# Shaping a helical minibinder for a VapC toxin

How does a small protein cover a surface that is both greasy and acidic? This site, on a type II toxin-antitoxin system VapC family toxin from Prosthecobacter sp., mixes leucines and aromatic rings with carboxylates, which are costly to bury without a partner. All structures and binding outcomes here are computed, and none has been measured.

Target sequence: MKPYADTNFLTAFYSGGIHATQAERLIQQKATEGGGPIAVTFLTRMEVINSFQQQVYFTRNGVPGVHASPEAAMLEEALFLDDLRDGTFVHLMRIEDETLATVFEELVHRHTIKHGFRAYDSMHVASALILGCDTFWSFDTKARKLAELEGLKVN

Starting binder, 87 residues: MSIKFFFRRLVRYLLQIFAYSGNGEDATPYYKALRKILRDESLSEEEKKKKMLELIFEVLEHFEHRSSSEDQEVVEEIKELIRIAFQ

In silico complex, binder last:
């Protein structure tokens, strides 16, 4: 199994919440099967860093199931960036811009008119396809739907 | 449990301890110490686990001496969870 994890999944893994236990179990299963670290693109790295601060915003604005402090967000960011540097659970992978744009545009032309996918849904699924992933990990219903339409297994 | 997952679990407990302290203290120095142990190629996995546990229990003792009775109950619950999870 070669999974791709989107920003939603990685945020759950690093910041906690109702999906954190499932995210940990999936990464543990991959490690038990002898899998290497999960590929993280440059876009995903930027999105995950932003998401830790968004968790604090959601907490302060009463979003159910989100319990983040500014202190936790900064430590989670440090943990994530150190994991990327060390190759612990995650590592940075680059996708060539024109290749990403080409695959992205194909997904948009096939699916967005019918289903209303957002650009980042299609960017993540395009990334998964380019990286040769067979499985798409996310807790976001729309992202998972697009992955399924493209023949990826989902969590 | 591999050393990477052992480390991750301890970092999560570190975050929980500091969330319940209510003092706004910075967990970063303890996190950095845990990461330094993980990175130390001179240590076996067993030595790393021992050193990481010693560090976390030092943190728990620190909060036990400074915490309100409510915070101390939370610290004891976390100690019990660590004991169960890492046996």
């Amino acid at each position: 199994m070669k999974p791709y994890a989107d920003t939603n999944f990685l945020t759950a893994f690093y910041s906690g919440g109702i999906h954190a236990t499932q995210a940990e179990r999936l990464i543990q299963q991959k490690a038990t099967e002898g899998g290497g670290p999960i590929a993280v693109t440059f876009l995903t790295r930027m999105e995950v860093i932003n998401s830790f601060q968004q968790q604090v915003y959601f907490t302060r604005n009463g979003v159910p199931g989100v319990h983040a402090s500014p202190e936790a967000a900064m430590l989670e960011e440090a943990l994530f960036l150190d994991d990327l540097r060390d190759g612990t659970f995650v590592h940075l992978m680059r996708i060539e811009d024109e290749t990403l744009a080409t695959v992205f545009e194909e997904l948009v032309h096939r699916h967005t008119i019918k289903h209303g996918f957002r650009a980042y849904d299609s960017m993540h699924v395009a990334s998964a396809l380019i990286l040769g992933c067979d499985t798409f990990w996310s807790f976001d219903t729309k992202a998972r739907k697009l992955a399924e339409l493209e023949g990826l297994k989902v969590n | 449990m591999s050393i990477k997952f052992f480390f991750r679990r301890l970092v999560r407990y570190l975050l929980q301890i500091f969330a319940y302290s209510g003092n706004g203290e910075d967990a970063t120095p303890y996190y950095k110490a845990l990461r330094k142990i993980l990175r130390d190629e001179s240590l076996s996995e067993e030595e790393k686990k021992k050193k990481m546990l010693e560090l976390i229990f030092e943190v728990l003792e620190h909060f036990e001496h400074r915490s309100s009775s409510e915070d101390q109950e939370v610290v004891e619950e976390i100690k019990e969870l660590i004991r169960i999870a890492f046996q």

Each mutant carries substitutions in the binder and is compared with the template, the best design up to that point.

## Mutant 1

Q: Binder Leu15 rests against the target's Ala72 and Leu75, and binder Ala27 grazes that same Leu75. What follows from leucine 15 to glycine with alanine 27 to methionine?

A: Predicted affinity decreases sharply. Met27 reaches the target's Glu71, Met74 and Leu75, but Gly15 hardly makes contact. Lost nonpolar bulk and a floppier first helix may outweigh methionine's reach.

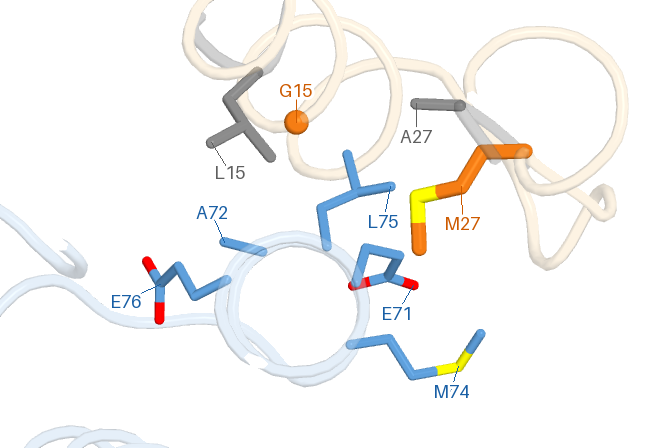
Leucine 15 to glycine and alanine 27 to methionine near target Ala72 and Leu75, with old side chains gray, new ones orange and target residues blue. In every panel, a dashed line is a polar contact in that particular model; the text follows the consensus of the predictions, so the two can differ.

## Mutant 2

Q: Binder Phe5 lies against the target's Ile27, Gln28 and Phe89. How does phenylalanine 5 to leucine fare?

A: It ranks far worse, and the complex cannot be modelled reliably. Leucine is also nonpolar, so the ring's size and flat face probably matter.

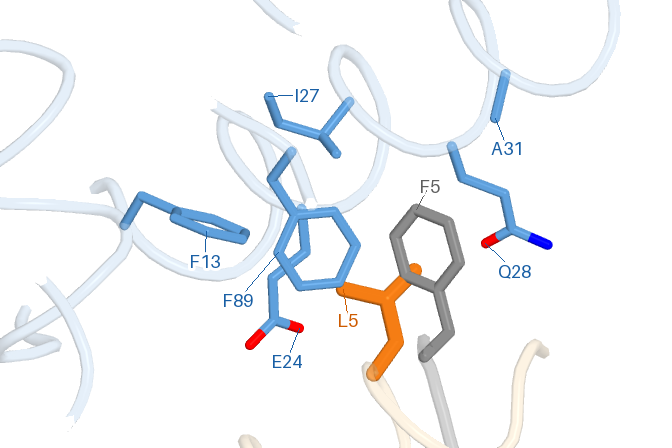
Phenylalanine 5 to leucine beside target Ile27, Gln28 and Phe89.

## Mutant 3

Q: Binder Arg8 contacts the target's Phe13, Glu24 and Phe89, hydrogen bonding to the Phe13 backbone and forming a salt bridge with Glu24. What does arginine 8 to tyrosine do?

A: It is predicted to strengthen binding, and this mutant becomes the template. Tyr8 keeps those neighbors and the backbone bond, and replaces the salt bridge with a hydrogen bond. A ring with a polar tip seems to suit both the phenylalanines and the carboxylate.

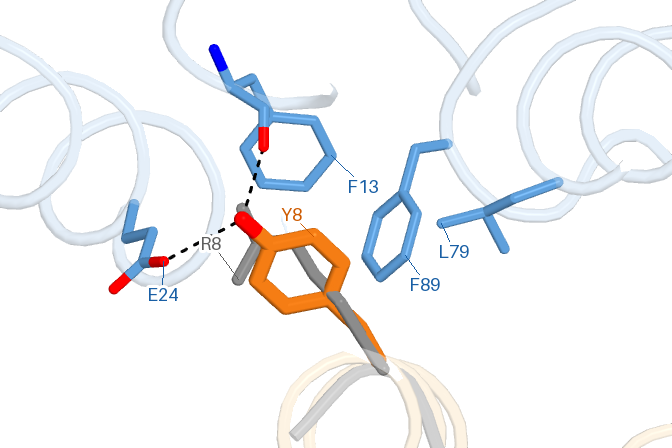
Arginine 8 to tyrosine among target Phe13, Glu24 and Phe89.

## Mutant 4

Q: Binder Leu15 meets the target's Ala72 and Leu75, while Arg35, on the binder's second helix, pairs with the target's Asp82, Asp83 and Asp86 and hydrogen bonds to Thr88. What about leucine 15 to glutamine with arginine 35 to histidine?

A: The predicted loss is large, with no dependable placement of the binder. Glutamine brings polarity to a greasy patch, and histidine is short and mostly uncharged. Either could be responsible.

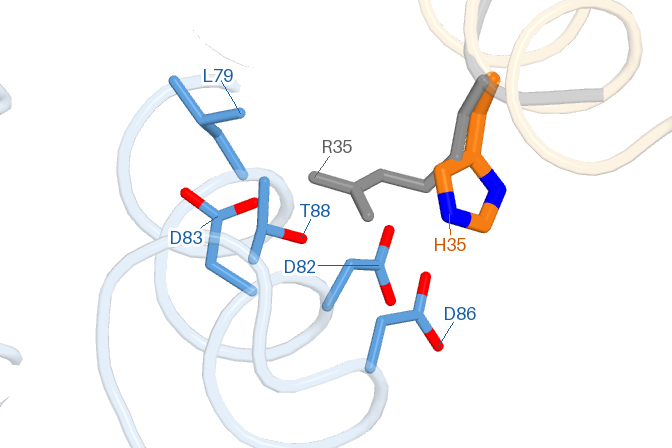
Arginine 35 to histidine, overlaid on the template's pose, near target Asp82, Asp83 and Asp86.

## Mutant 5

Q: Binder Phe5 touches the target's Glu24, Gln28 and Phe89. Binder Tyr31 covers the target's Leu75, Ala78 and Leu79 and hydrogen bonds to Asp82. How does phenylalanine 5 to methionine with tyrosine 31 to histidine rank?

A: Far worse, and the binding arrangement becomes uncertain. Both positions give up a broad ring, which plausibly costs nonpolar contact.

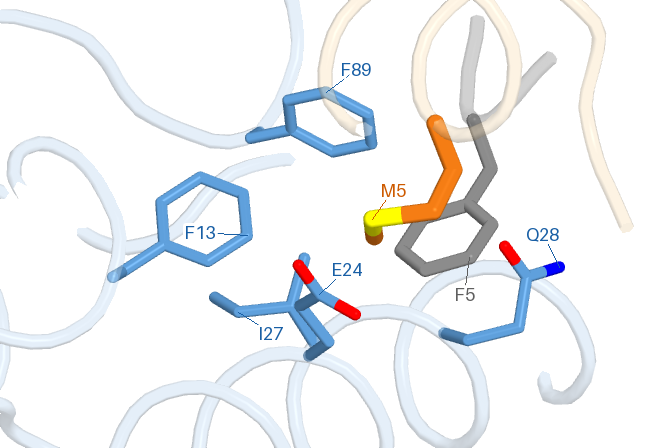
Phenylalanine 5 to methionine near target Glu24, Gln28 and Phe89.

## Mutant 6

Q: Binder Lys4 leans on the target's Thr88 and Phe89, and binder Arg39 pairs with the target's Asp86. What comes of lysine 4 to glycine with arginine 39 to tyrosine?

A: The pair is expected to reduce affinity greatly and yields no trustworthy complex. Glycine may loosen the helix, or tyrosine may fit poorly beside the aspartates.

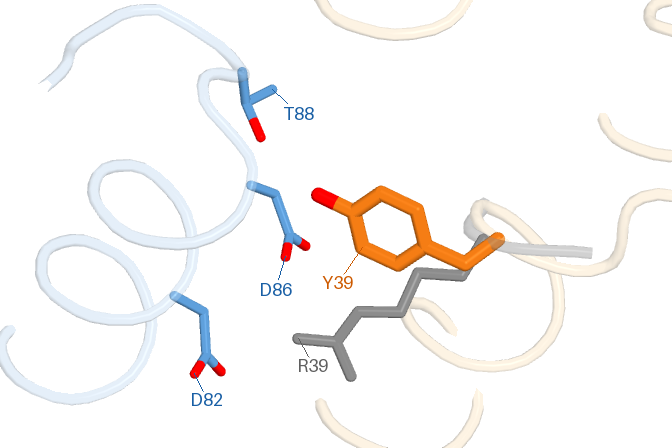
Arginine 39 to tyrosine, superimposed on the template's pose, near target Asp82 and Asp86.

## Mutant 7

Q: Binder Lys4 touches the target's Thr88 and Phe89, and binder Arg9 forms a salt bridge with the target's Glu24. What happens with lysine 4 to phenylalanine and arginine 9 to histidine?

A: Predicted affinity decreases steeply, and the binder's placement is unresolved. A rigid ring might crowd the target's loop, though the paired substitutions leave the cause open.

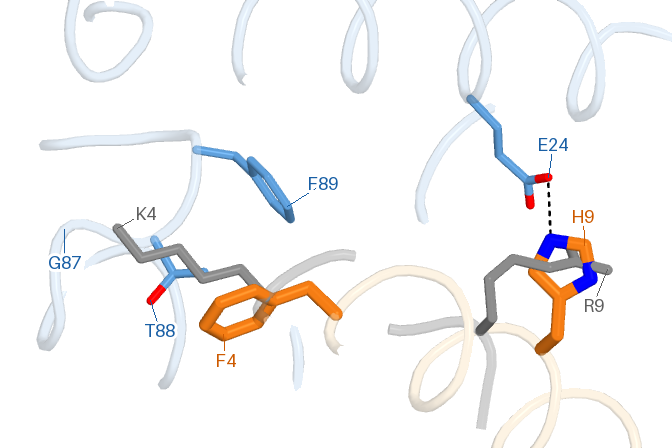
Lysine 4 to phenylalanine and arginine 9 to histidine near target Glu24, Thr88 and Phe89.

## Mutant 8

Q: With binder Lys4 against the target's Thr88 and Phe89, what is the effect of lysine 4 to glutamate alone?

A: Predicted affinity is essentially unchanged, so the template stays. Glu4 touches the same residues, suggesting that this contact uses the side chain's carbon stem more than its charge.

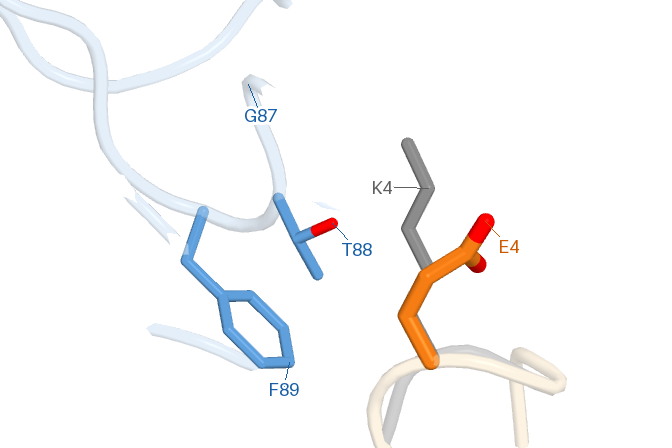
Lysine 4 to glutamate beside target Thr88 and Phe89.

## Mutant 9

Q: Binder Lys4 adjoins the target's Thr88 and Phe89, and binder Arg39 bridges to the target's Asp86. How about lysine 4 to arginine with arginine 39 to glutamate?

A: This is predicted to weaken binding considerably. Arg4 gains salt bridges to the target's Asp83 and Asp86 but leaves Phe89, while Glu39 makes no lasting contact. Repulsion between Glu39 and the nearby aspartates may contribute.

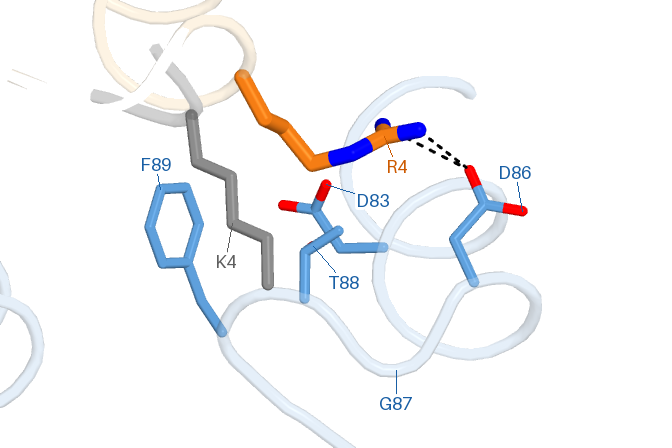
Lysine 4 to arginine near target Asp83, Asp86 and Thr88.

## Mutant 10

Q: Binder Leu15 sits against the target's Ala72 and Leu75. What does leucine 15 to tyrosine bring?

A: A large predicted loss, without a credible bound structure. Tyrosine is probably too bulky for the space against this target helix.

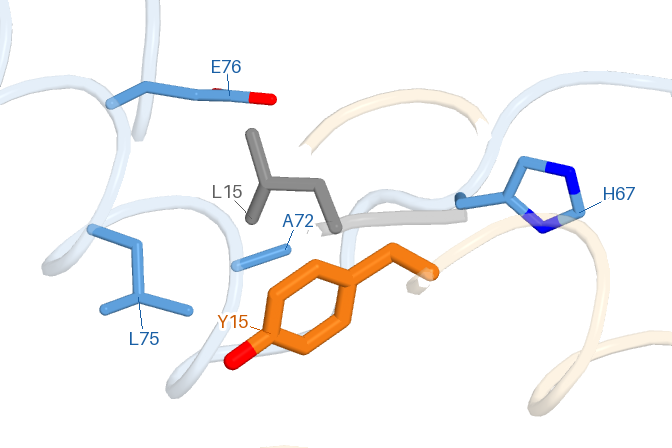
Leucine 15 to tyrosine near target Ala72, Leu75 and Glu76.

## Mutant 11

Q: Binder Tyr31 spans the target's Leu75, Ala78, Leu79 and Asp82, and binder Arg35 engages the target's Asp82, Asp83, Asp86 and Thr88. What results from tyrosine 31 to glycine with arginine 35 to methionine?

A: The mutant ranks much worse and cannot be positioned reliably. Removing both ring and charge likely strips the second helix of its main hold.

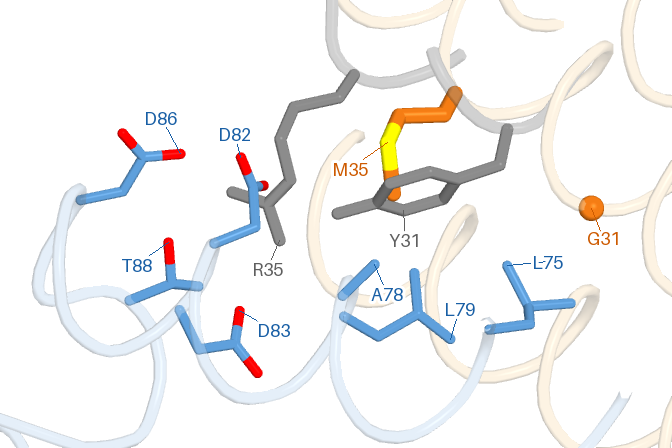
Tyrosine 31 to glycine and arginine 35 to methionine facing target Leu75, Leu79, Asp82 and Asp86.

## Mutant 12

Q: Binder Arg9 pairs with the target's Glu24, and binder Leu15 contacts the target's Ala72 and Leu75. How does arginine 9 to histidine with leucine 15 to isoleucine compare?

A: It ranks about level and is not carried forward. His9 only brushes Glu24, while Ile15 keeps leucine's neighbors and adds the target's Glu76. Both substitutions may be neutral, or they may cancel. Tolerance of His9 here casts suspicion on Phe4 in mutant 7.

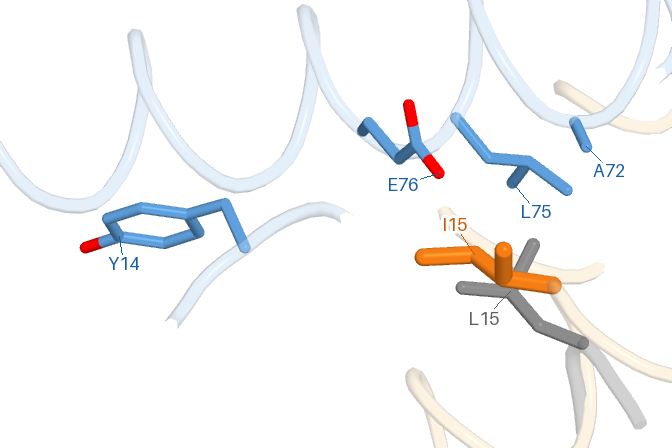
Leucine 15 to isoleucine near target Ala72, Leu75 and Glu76.

## Mutant 13

Q: Binder Phe5 meets the target's Glu24, Gln28 and Phe89, and binder Arg39 pairs with the target's Asp86. What follows from phenylalanine 5 to histidine with arginine 39 to tyrosine?

A: Predicted affinity decreases markedly, leaving the interface in doubt. Histidine's smaller, polar ring may replace phenylalanine poorly, although Tyr39 could share the blame.

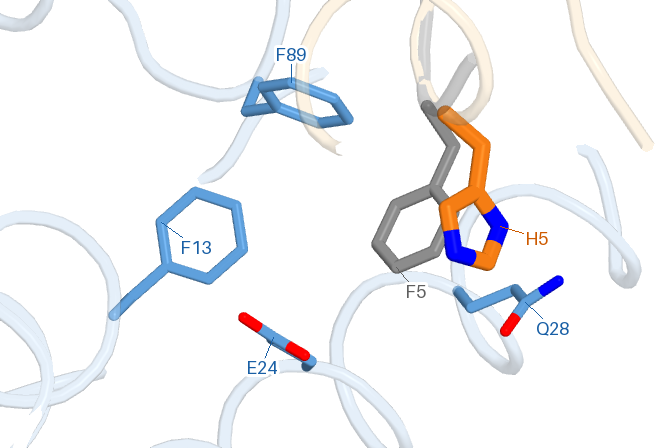
Phenylalanine 5 to histidine, placed on the template's pose, near target Glu24, Gln28 and Phe89.

## Mutant 14

Q: Binder Lys4 touches the target's Thr88 and Phe89, and binder Leu15 the target's Ala72 and Leu75. What does lysine 4 to glutamate with leucine 15 to isoleucine give?

A: A predicted gain, and both substitutions enter the template. Glu4 keeps Thr88, Ile15 meets Leu75 and Glu76, and the binder's Tyr8 and Val11 now reach the target's Leu79. The first helix may seat better, though other contacts are lost. Glu4 alone was neutral and Ile15 was never tried alone, so the credit belongs to the pair.

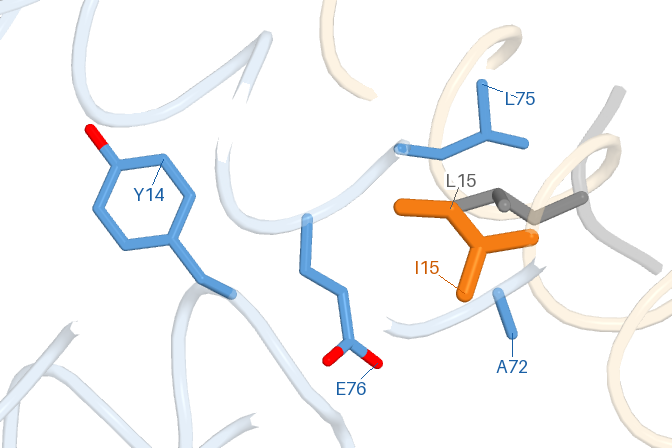
Leucine 15 to isoleucine beside target Tyr14, Leu75 and Glu76.

## Mutant 15

Q: Binder Arg12 lies against the target's Tyr14 and Ser15 and hydrogen bonds to their backbone, while binder Val75, on the fourth helix, has no regular target contact. What about arginine 12 to lysine with valine 75 to isoleucine?

A: The pair is expected to reduce affinity. Lys12 bonds to the backbone of the target's Phe13 instead, and Ile75 stays off the interface. Lysine probably cannot reproduce arginine's forked hydrogen bonding, though an internal effect of Ile75 is possible.

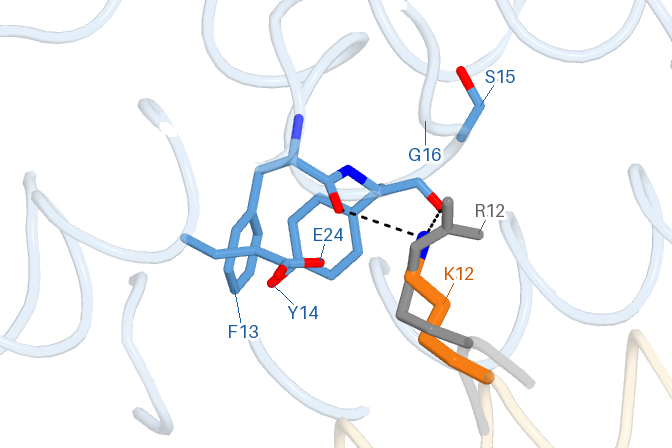
Arginine 12 to lysine near target Phe13, Tyr14 and Ser15.

## Mutant 16

Q: Binder Arg39 forms a salt bridge with the target's Asp86. What does arginine 39 to glutamine do?

A: Predicted affinity holds about steady, and the template is retained. Gln39 makes no persistent contact, so this salt bridge appears dispensable, perhaps because water competes for it.

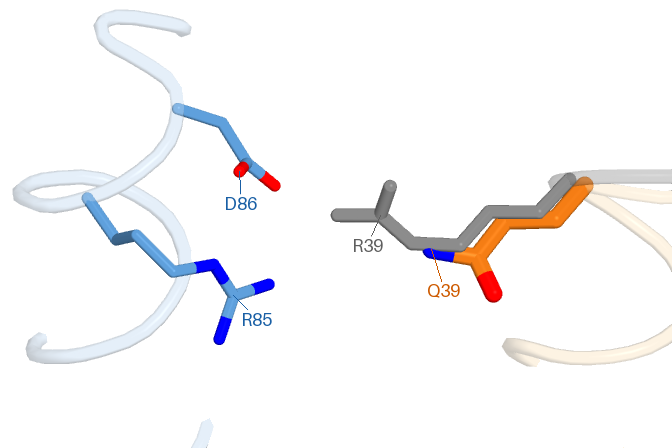
Arginine 39 to glutamine near target Arg85 and Asp86.

## The resulting design

Mutant 14 is the best overall, carrying lysine 4 to glutamate, arginine 8 to tyrosine and leucine 15 to isoleucine. It ranks far better than the start, with a confidently modelled interface.

Final binder: MSIEFFFYRLVRYLIQIFAYSGNGEDATPYYKALRKILRDESLSEEEKKKKMLELIFEVLEHFEHRSSSEDQEVVEEIKELIRIAFQ

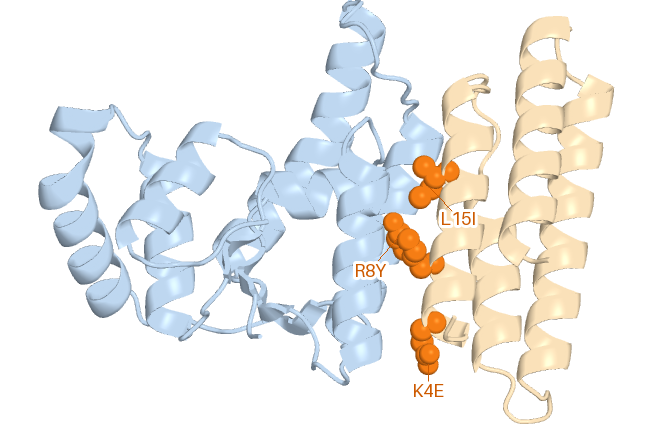
The whole final complex, with the target pale blue, the binder pale orange and side chains that differ from the start as orange spheres.

## What this target wants

On the binder's first helix, the predictions favor phenylalanine at 5 and tyrosine at 8, set against the target's Phe89 and Glu24. They also favor arginine at 12 for the target's loop backbone, and a medium aliphatic side chain at 15 against the target's Leu75, best as isoleucine together with Glu4.

On the second helix, they favor keeping Tyr31 over the target's Leu75 and Leu79 and Arg35 among its aspartates, although these were only altered in paired substitutions. Positive charge at binder positions 4, 9 and 39 appears optional.

Avoid leucine at binder position 5 and tyrosine at 15. Evidence from pairs also cautions against methionine or histidine at 5, glycine or glutamine at 15, glycine, phenylalanine or arginine at 4, and tyrosine or glutamate at 39. Even on this acidic surface, the predictions favor well-fitted side chains over simply adding salt bridges.